# Mutations in an antibody Fv modelled against an HMA domain-containing protein

An aspartate lodged between the two cysteines of a CxxC motif marks one end of the binding site on this HMA domain-containing protein from Alphaproteobacteria. From there the site extends over a helix, a loop and neighbouring strands rich in acidic side chains. All structures here are computer models, and every effect on binding is a prediction drawn from them rather than a measurement.

Target sequence: MKKFKNAILMTTLLIGLSLTSNMAFANTPSQALVTVNGLVCDFCARALDKVFTKQEAVEDIDVNLDTKLITIDFKPEQSLEEEKIKELITDSGYDVVDVEFKE

Starting Fv: VH: EVQLVQSGAEVKKPGDSLKISCKGSGYSFFTHWIGWVRQKPGKGLEWMGIIKPIRDDTRYSPSSLGQVSISVDKSISTAYLQWSSLKASDTAMYYCARLEKPPGSSNRGYTMFYWGQGTLVTVSS VL: QSVLTQPPSVSAAPGQKVTISCSGSNSNIGRNGVSWYQQLPETAPKLLIYENNQRPSGIPDRFSGSKSGTSATLGITGLQTGDEADYYCGTSGKSPFQQVFGTGTKVTVL

Predicted complex (target, then binder):
């Protein structure tokens, strides 16, 4: 999720909408659950673990090779956009089936 | 089936070094946290630390930090708990456990789903 | 070190119900799932309940769990002599990597 810093020029525009930073993140998810195809390799799971733990917004990642489920915990008031999550996983060689955000 | 098999009981003297082991089987060892839990005679369970083999990421309890070393040998799916110099107060039962984060949970924590049989360490003069 | 508070012991006759309380704080039970472990004499702990109220396969439904605020409860109905054991609650701390156990409760079957 991104902060809304600008846009409304007419009234407040950048400044009058400083409030938007609070509003833009009212429903920030705490977790993303990702289902993938092809998650069978210990070495490949290591790559995912490393890639996601480098993301500033990520507190923890759990890659379960038995259930084919990736659980991403976000730091307070932070998250990753679905498109970014898909990009990181796809670049690691997996096919994303579903991304579900939890509060 | 998931199994955690620990090394046998140890009788030691103060000042001795010791390394006890926990071998995991029946699951992907690489991707799960393994934890160590101490239980002193007549006392409750006390978390000592956890390690995630895929990261070489180790976390210690305040009472264990600097007192023991937790490590893994990924090639044989084995976790270790190690002392450089044992004390009589280290006399305890030591358990390893595999931690799991259940799918679909909105909670952030881990649970110790599988436990080893325990390793009794006796340190006496 | 943080610890969860449990009564030292509870007892009841066979067939009766016992409950075991587990008291923590906002930083542990208040934000994380609660687990319960049974430790029979001379054995390793065994998971009874996870995520407040879920039973692993093989755990009979006479074991139940609940959570309210910063407290959790284990219920054992139809108490049997084989239930005589020490019971521990557990949860994560402020960090999900920190593990916290309760003080333990001895269940005695009269």
């Amino acid at each position: 999720m991104k902060k809304f810093k600008n846009a409304i020029l007419m009234t407040t525009l950048l400044i009058g909408l400083s409030l938007t930073s609070n509003m833009a993140f009212a429903n920030t998810p705490s977790q993303a659950l990702v289902t993938v195809n092809g998650l069978v390799c210990d070495f490949c799971a290591r790559a995912l673990d490393k890639v996601f733990t480098k993301q500033e917004a990520v507190e923890d990642i759990d890659v379960n090779l038995d259930t084919k489920l990736i659980t991403i915990d976000f730091k307070p008031e932070q998250s990753l956009e679905e498109e970014k999550i898909k990009e990181l996983i796809t670049d690691s060689g997996y096919d994303v089936v579903d991304v579900e955000f939890k509060e | 089936e998931v199994q955690l098999v620990q090394s046998g009981a140890e009788v030691k003297k103060p000042g001795d070094s010791l390394k006890i082991s926990c071998k995991g089987s029946g699951y992907s060892f690489f991707t799960h946290w393994i934890g160590w839990v101490r239980q002193k005679p007549g006392k409750g369970l006390e978390w000592m630390g956890i390690i995630k083999p895929i990261r070489d990421d180790t976390r210690y309890s305040p009472s264990s930090l600097g007192q023991v070393s937790i490590s893994v040998d990924k090639s044989i799916s084995t976790a270790y708990l190690q002392w450089s110099s044992l004390k009589a107060s280290d006399t305890a039962m030591y358990y390893c456990a595999r931690l799991e984060k259940p799918p679909g949970s909105s909670n952030r924590g881990y649970t110790m789903f599988y436990w080893g049989q325990g390793t009794l360490v006796t340190v006496s003069s | 070190q943080s610890v969860l508070t449990q009564p030292p012991s509870v007892s009841a006759a066979p067939g009766q119900k016992v409950t075991i309380s587990c008291s923590g704080s906002n930083s542990n039970i208040g934000r994380n799932g609660v687990s319960w472990y049974q430790q029979l004499p001379e054995t390793a702990p065994k998971l009874l309940i996870y995520e407040n109220n879920q039973r692993p396969s093989g755990i009979p439904d006479r074991f139940s769990g609940s959570k309210s605020g910063t407290s959790a409860t284990l219920g054992i109905t139809g108490l049997q002599t084989g239930d005589e054991a020490d019971y521990y609650c557990g949860t994560s701390g402020k960090s999900p990597f920190q593990q916290v156990f309760g003080t333990g409760t001895k269940v005695t079957v009269l």

The prefixes H: and L: denote the binder's heavy and light chains, and target residues carry no prefix. Numbering is sequential along each chain and follows no antibody scheme. Each trial is compared with the current lead, initially the starting Fv.

In the starting model, CDR-H1 meets D42, R46 and L65, while CDR-H2 lies against R46 and D49 of the helix and reaches D60 and I61. CDR-H3 and CDR-L3 cover strand residues, including the acids E59, D60, D62 and D73.

## Trial 1: H:Y27Q, H:R55E, H:Y110R and L:F97N

Following H:Y27Q, H:R55E, H:Y110R and L:F97N, predicted binding to the target is greatly reduced. In the current lead, H:Y27 has no stable contact, but the other three residues converge on D60. H:R55 forms salt bridges to it and to D49, H:Y110 hydrogen-bonds to it, and L:F97 rests against it. The variant cannot be placed reliably on the target. Disturbing three partners of one aspartate is a plausible cause, although their shares cannot be separated.

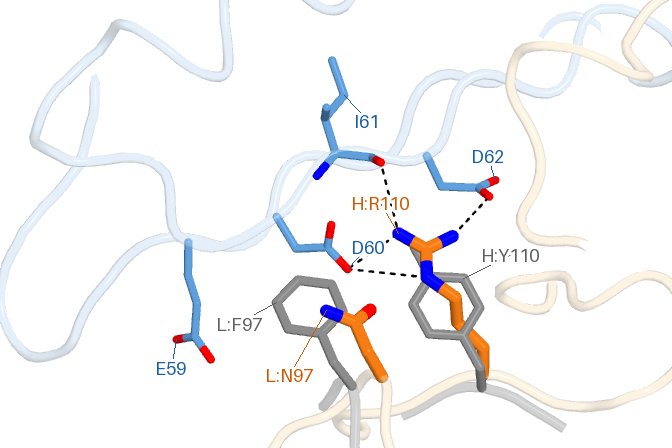
H:Y110R and L:F97N beside E59, D60, I61 and D62, with old side chains in gray, new ones in orange and target residues in blue. In every panel, a dashed line is a polar contact in that particular model; some don't hold up in repeat predictions, and the text doesn't count them.

## Trial 2: H:R108Y

Introduced into the current lead, H:R108Y produces no net change in predicted binding. The CDR-H3 arginine forms a salt bridge with E59, whereas the tyrosine finds no lasting partner. Elsewhere, H:W33 gains contact with D60, the H:S105 backbone hydrogen-bonds to K102, and H:S28 leaves L65. The salt bridge may be worth little, or these adjustments may offset its loss. The mutation is not retained.

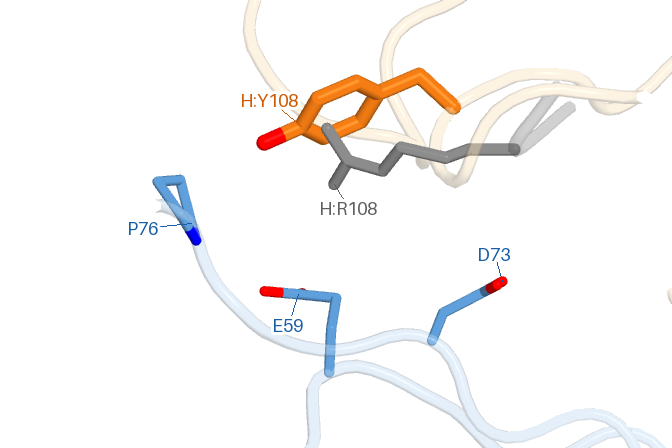
H:R108Y with target residues E59, D73 and P76.

## Trial 3: H:F30D, H:T31S and H:R55H

Here H:F30D, H:T31S and H:R55H together lower predicted binding. Beforehand, H:F30 lies against D42 and R46, H:T31 only grazes A45, D62 and V63, and H:R55 pairs with D49 and D60. The variant yields no dependable model of the complex. An aspartate near D42 could be repelled, and a mostly neutral histidine is a poor substitute in salt bridges, but neither effect is isolated.

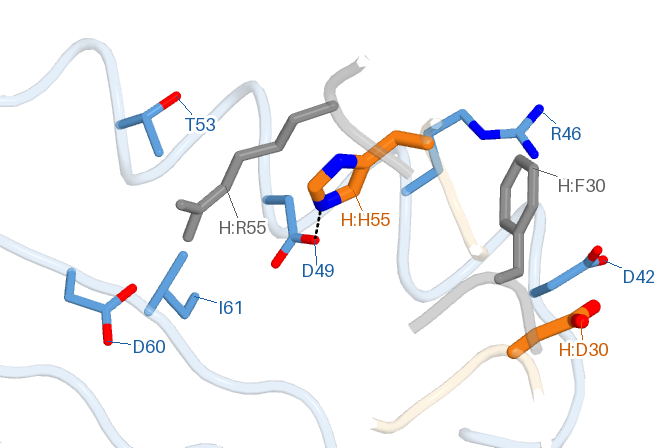
H:R55H and H:F30D with D42, R46, D49, T53, D60 and I61.

## Trial 4: H:R55Y

Given H:R55Y, modelled binding to the target drops. The tyrosine in CDR-H2 still leans on D49 and forms a hydrogen bond with it, but the arginine's salt bridges to D49 and D60 are gone. In this background, one neutral hydrogen bond apparently does not repay the loss of two charge pairs.

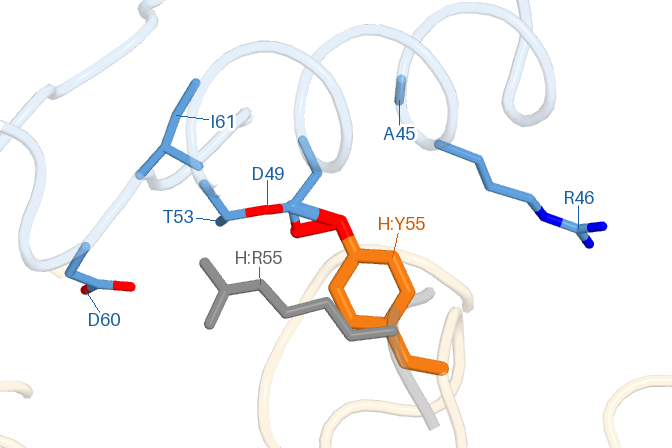
H:R55Y with A45, R46, D49, T53, D60 and I61.

## Trial 5: H:H32N

No effect on affinity is expected from H:H32N. The CDR-H1 histidine only brushes N64, and the asparagine makes no persistent contact. Little seems to be at stake at this position in the current lead, which keeps its histidine.

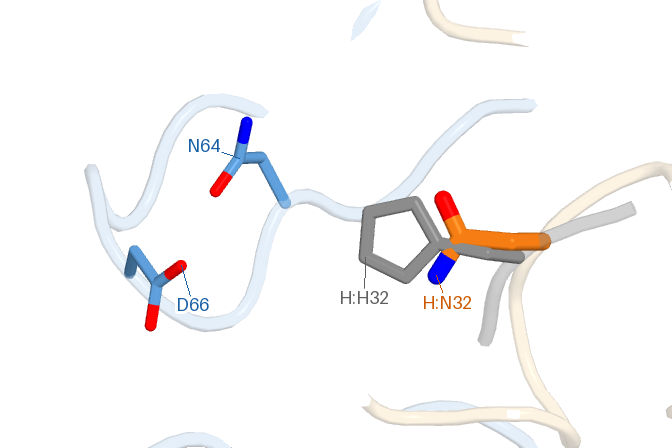
H:H32N with N64 and D66.

## Trial 6: H:I54T, H:K101G and H:S105D

If the binder undergoes H:I54T, H:K101G and H:S105D, its complex with the target is predicted to form much less readily. H:I54 originally sits against R46 and D49, H:K101 lies across D62 and T71 with a salt bridge to D73, and H:S105 just reaches Q31. No trustworthy binding orientation emerges for the variant. The set trims nonpolar surface at the helix and makes CDR-H3 more negative opposite acidic strands, and either change could contribute.

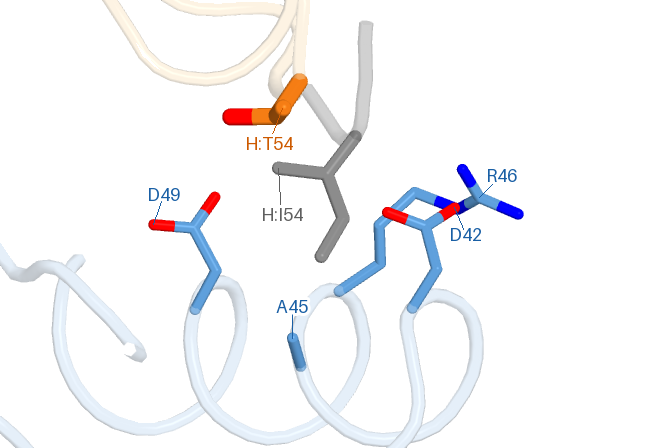
H:I54T with D42, A45, R46 and D49.

## Trial 7: L:P96V

Following L:P96V, predicted binding is essentially unaltered. Valine in CDR-L3 touches E59 as proline does, while H:F30 loses its contact with D42. Exchanging one small nonpolar residue for another presumably offers the glutamate nothing new, and the proline stays.

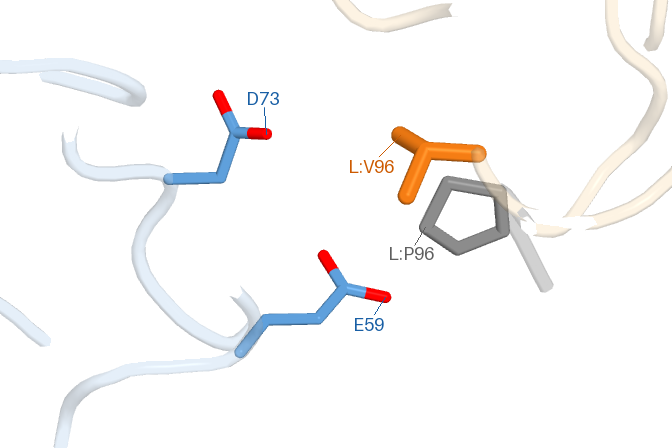
L:P96V with E59 and D73.

## Trial 8: H:R55E

Introduced alone into the current lead, H:R55E produces a large loss in computed binding. The arginine that bridges D49 and D60 becomes a carboxylate, and the variant's position on the target is uncertain. Repulsion from the two aspartates would explain why glutamate costs more than the neutral tyrosine of trial 4. This mutation could by itself account for a loss as large as that in trial 1.

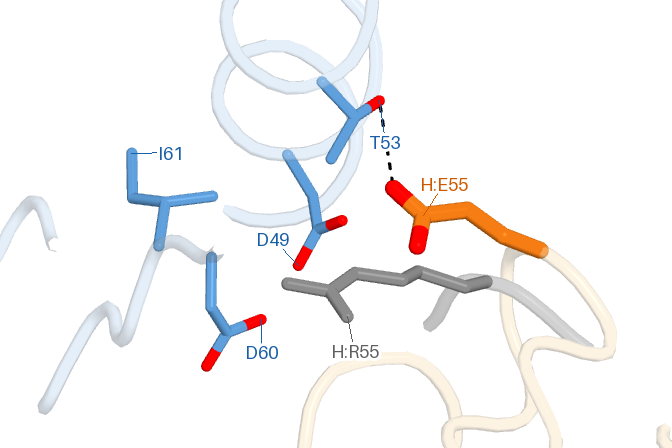
H:R55E with D49, T53, D60 and I61.

## Trial 9: H:F30Y, H:I54L and H:Y110K

Here H:F30Y, H:I54L and H:Y110K lower modelled binding. H:Y30 keeps the contact with R46 but not that with D42, and H:L54 adds K50 to the isoleucine's partners, R46 and D49. H:K110 replaces the tyrosine's packing and hydrogen bond at D60 with salt bridges to D60 and D73. H:T31 and H:W33 gain contacts with R46 and D60, respectively, while H:S28 loses L65 and H:R55 no longer packs against D49.

Extra salt bridges thus do not guarantee a predicted gain. The lost packing may outweigh them, but no single mutation can be blamed.

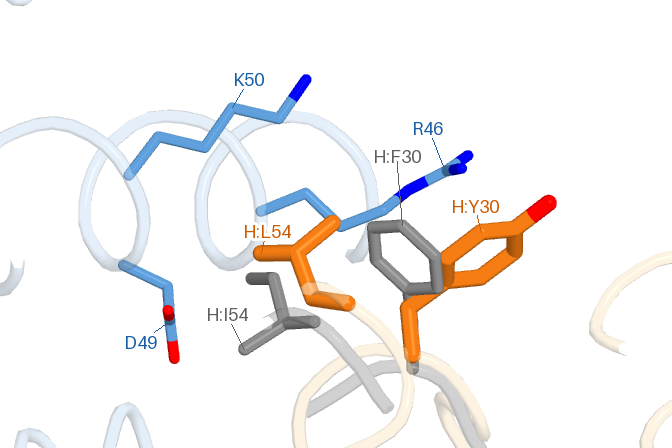
H:I54L and H:F30Y with R46, D49 and K50, the old binder superposed on the new pose.

## Trial 10: H:G104A

With H:G104A, expected binding to the target stays level. The CDR-H3 glycine skims the target leucines L33 and L69, and the alanine holds no consistent contact. L:F97 picks up E59, while packing is lost between H:S28 and L65 and between H:R55 and D49. The position appears peripheral, and the mutation is not carried forward.

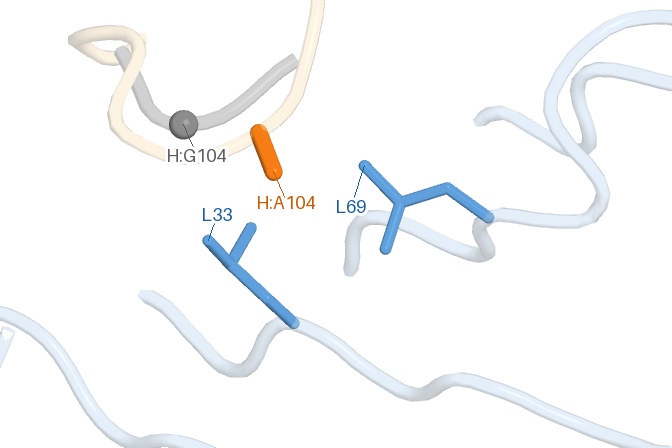
H:G104A with target residues L33 and L69.

## Trial 11: H:F30I, H:I54L and H:R55T

The predicted effect of H:F30I, H:I54L and H:R55T on affinity is beneficial, and this variant becomes the current lead. H:I30 contacts D42 and L65 instead of D42 and R46. H:L54 extends the helix contact to A45, and H:T55 stays against D49 without the arginine's salt bridges. H:S28 exchanges its hydrogen bond to D42 for side-chain and backbone bonds to D66, and H:T31 bonds to the V63 backbone.

Arginine at H:55 is therefore dispensable in this combination, perhaps because CDR-H1 settles more closely along V63 to D66. H:I54L also appears in the losing set of trial 9, so the credit belongs to the three mutations jointly.

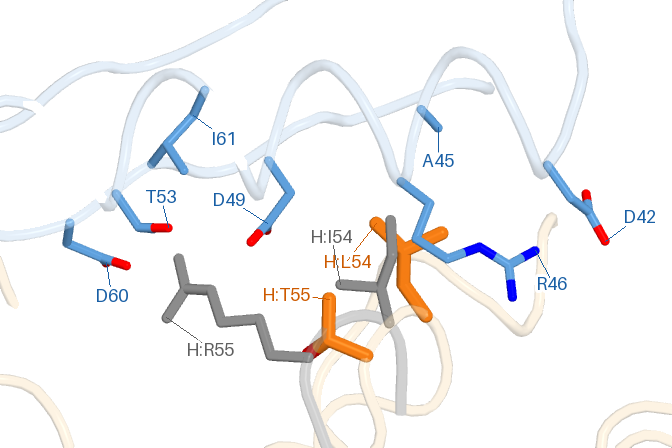
H:I54L and H:R55T with D42, A45, R46, D49, T53, D60 and I61.

## Trial 12: H:K101R

If the current lead acquires H:K101R, the complex is expected to form less readily. Both lysine and arginine make salt bridges to D60 and D73 and lie against D62 and T71, so the local contacts do not explain the result. In CDR-H1, however, H:I30 loses packing with L65 and H:T31 with V63. The bulkier guanidinium group may shift the Fv enough to loosen that loop. The lysine is kept.

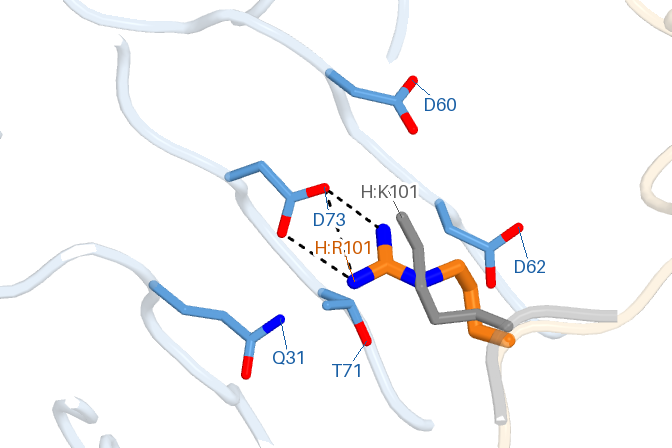
H:K101R with Q31, D60, D62, T71 and D73.

## Trial 13: H:S28L

Following H:S28L, predicted binding is enhanced, and the mutation joins the current lead. Leucine gives up the serine's side-chain hydrogen bond to D66, keeps the backbone bond, and nestles against V40, L65 and D66. H:T31 gains a hydrogen bond to the L65 backbone and H:H32 gains one to D66, although H:I30 and H:T31 lose packing with L65 and V63, respectively. V40 and L65 offer a nonpolar patch on an otherwise highly charged site, and covering it is the likely source of the gain.

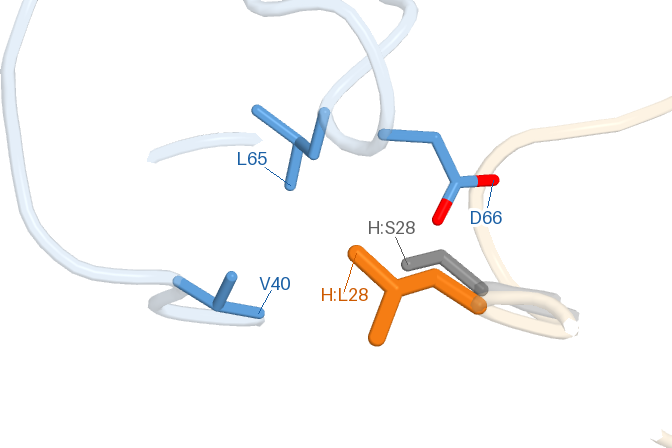
H:S28L with V40, L65 and D66.

## Trial 14: H:Y27H, H:L28F, H:R108G and H:Y110F

Introduced into the current lead, H:Y27H, H:L28F, H:R108G and H:Y110F produce a large loss in predicted binding. Before mutation, H:Y27 has marginal contact with D66, H:L28 covers V40 and L65, and H:R108 pairs with E59. H:Y110 rests on D60 and D62 and hydrogen-bonds to D60. The variant has no reliably modelled interface. Phenylalanine lacks the hydroxyl that engages D60, and glycine removes a positive charge and may loosen CDR-H3, but the cause remains unresolved.

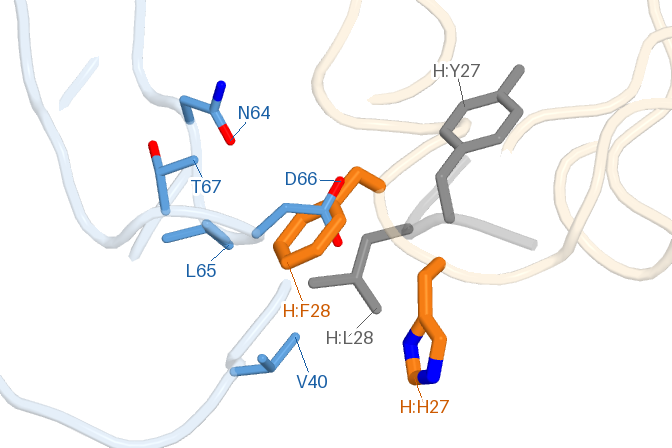
H:L28F and H:Y27H with V40, N64, L65, D66 and T67, the variant superposed on the earlier design's pose.

## Trial 15: H:I30F, H:T31S, L:P96R and L:F97Y

Here H:I30F, H:T31S, L:P96R and L:F97Y raise computed binding, and all four enter the current lead. The restored H:F30 spans V40, D42 and L65, where isoleucine reaches only D42. H:S31 preserves the threonine's hydrogen bonds to the V63 and L65 backbone.

In CDR-L3, proline touches only E59, whereas L:R96 lies along E59, D60 and D73 and forms salt bridges to E59 and D73. L:Y97 keeps the ring against D60 and adds a hydrogen bond. Fuller coverage of the nonpolar patch and better pairing with the acids may both help, though their contributions are not separated.

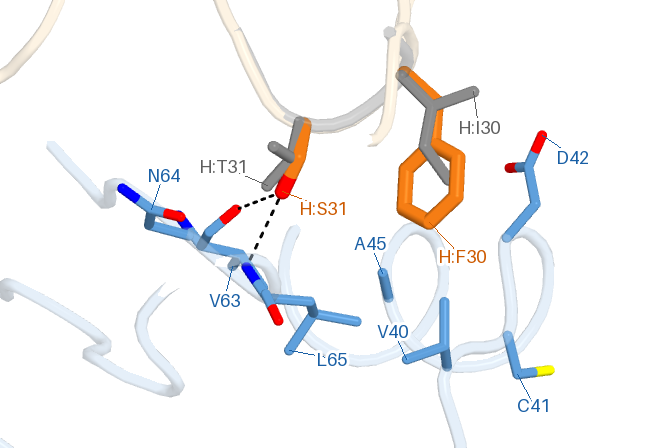
H:T31S and H:I30F with V40, C41, D42, A45, V63, N64 and L65.

## Trial 16: H:F30N

Given H:F30N, predicted binding to the target drops. Asparagine stays against D42 and hydrogen-bonds to it, but abandons V40 and L65. H:L54 also loses D49, and the framework residue H:K74 loses a salt bridge to D42. A hydrogen bond seems to be poor compensation for the ring's nonpolar contact, and the phenylalanine remains.

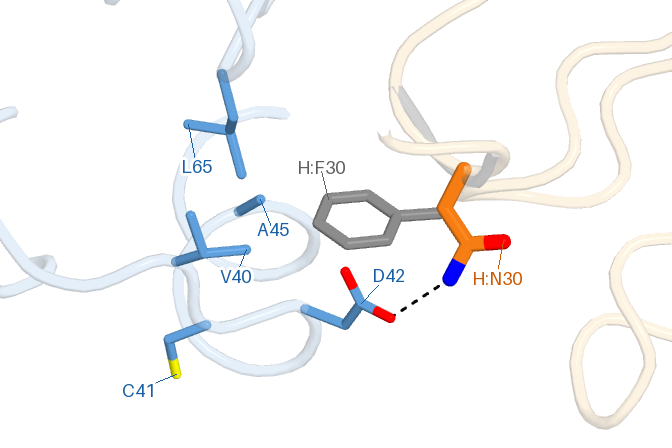
H:F30N with V40, C41, D42, A45 and L65.

## Trial 17: H:L28F

No appreciable effect on affinity is expected from H:L28F. Phenylalanine reproduces the leucine's contacts with V40, L65 and D66, including the backbone hydrogen bond. The patch evidently accepts either hydrophobic side chain, which suggests that the loss in trial 14 depends on the accompanying mutations. The leucine is retained.

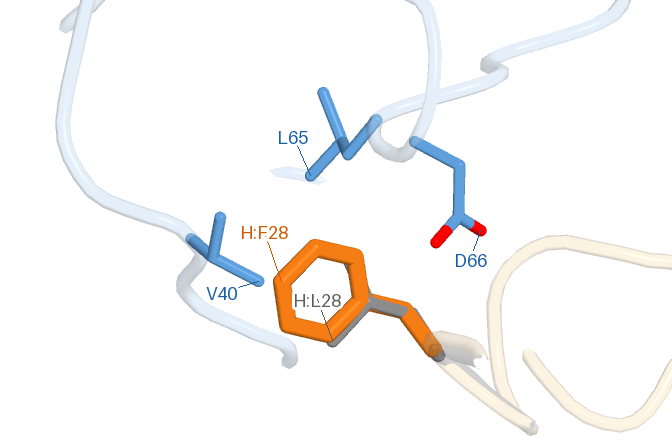
H:L28F with V40, L65 and D66.

## The resulting design

The best design overall is that of trial 15, which is predicted to bind far better than the starting Fv and has a confidently modelled interface. It carries H:S28L, H:T31S, H:I54L, H:R55T, L:P96R and L:F97Y, with H:30 returned to phenylalanine.

Final Fv: VH: EVQLVQSGAEVKKPGDSLKISCKGSGYLFFSHWIGWVRQKPGKGLEWMGIIKPLTDDTRYSPSSLGQVSISVDKSISTAYLQWSSLKASDTAMYYCARLEKPPGSSNRGYTMFYWGQGTLVTVSS VL: QSVLTQPPSVSAAPGQKVTISCSGSNSNIGRNGVSWYQQLPETAPKLLIYENNQRPSGIPDRFSGSKSGTSATLGITGLQTGDEADYYCGTSGKSRYQQVFGTGTKVTVL

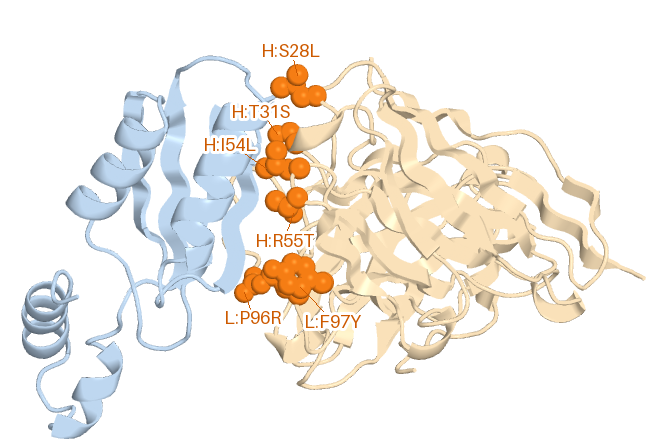
The whole final complex, with the target in pale blue, the binder in pale orange and the side chains that differ from the start as orange spheres.

## What the target asks of a binder

At V40 and L65, the predictions favor hydrophobic cover from CDR-H1, with leucine or phenylalanine at H:28 and phenylalanine at H:30. Nearby hydrogen bonds hold the loop in place, from serine or threonine at H:31 to the V63 and L65 backbone, and from H:H32 and the H:28 backbone to D66.

On the helix, the favored model places leucine at H:54 against A45, R46 and D49, and threonine at H:55 against D49, a pair supported only in combination with a change at H:30. H:K52 supplies a salt bridge to D49 and a hydrogen bond to the I61 backbone, though it is never varied.

Over the acidic strands, the predictions favor well-placed cations and hydroxyl-bearing rings. Lysine at H:101 pairs with D60 and D73, arginine at L:96 pairs with E59 and D73, and tyrosines at H:110 and L:97 hydrogen-bond to D60. The two light-chain choices are likewise supported only as part of a set.

The predictions weigh most clearly against an acid at H:55, and also against tyrosine there, asparagine at H:30 and arginine at H:101. Combinations that replace H:Y110 all fare worse. Positive charge alone is not enough: the favored design pairs the target's acids while keeping its nonpolar patch covered.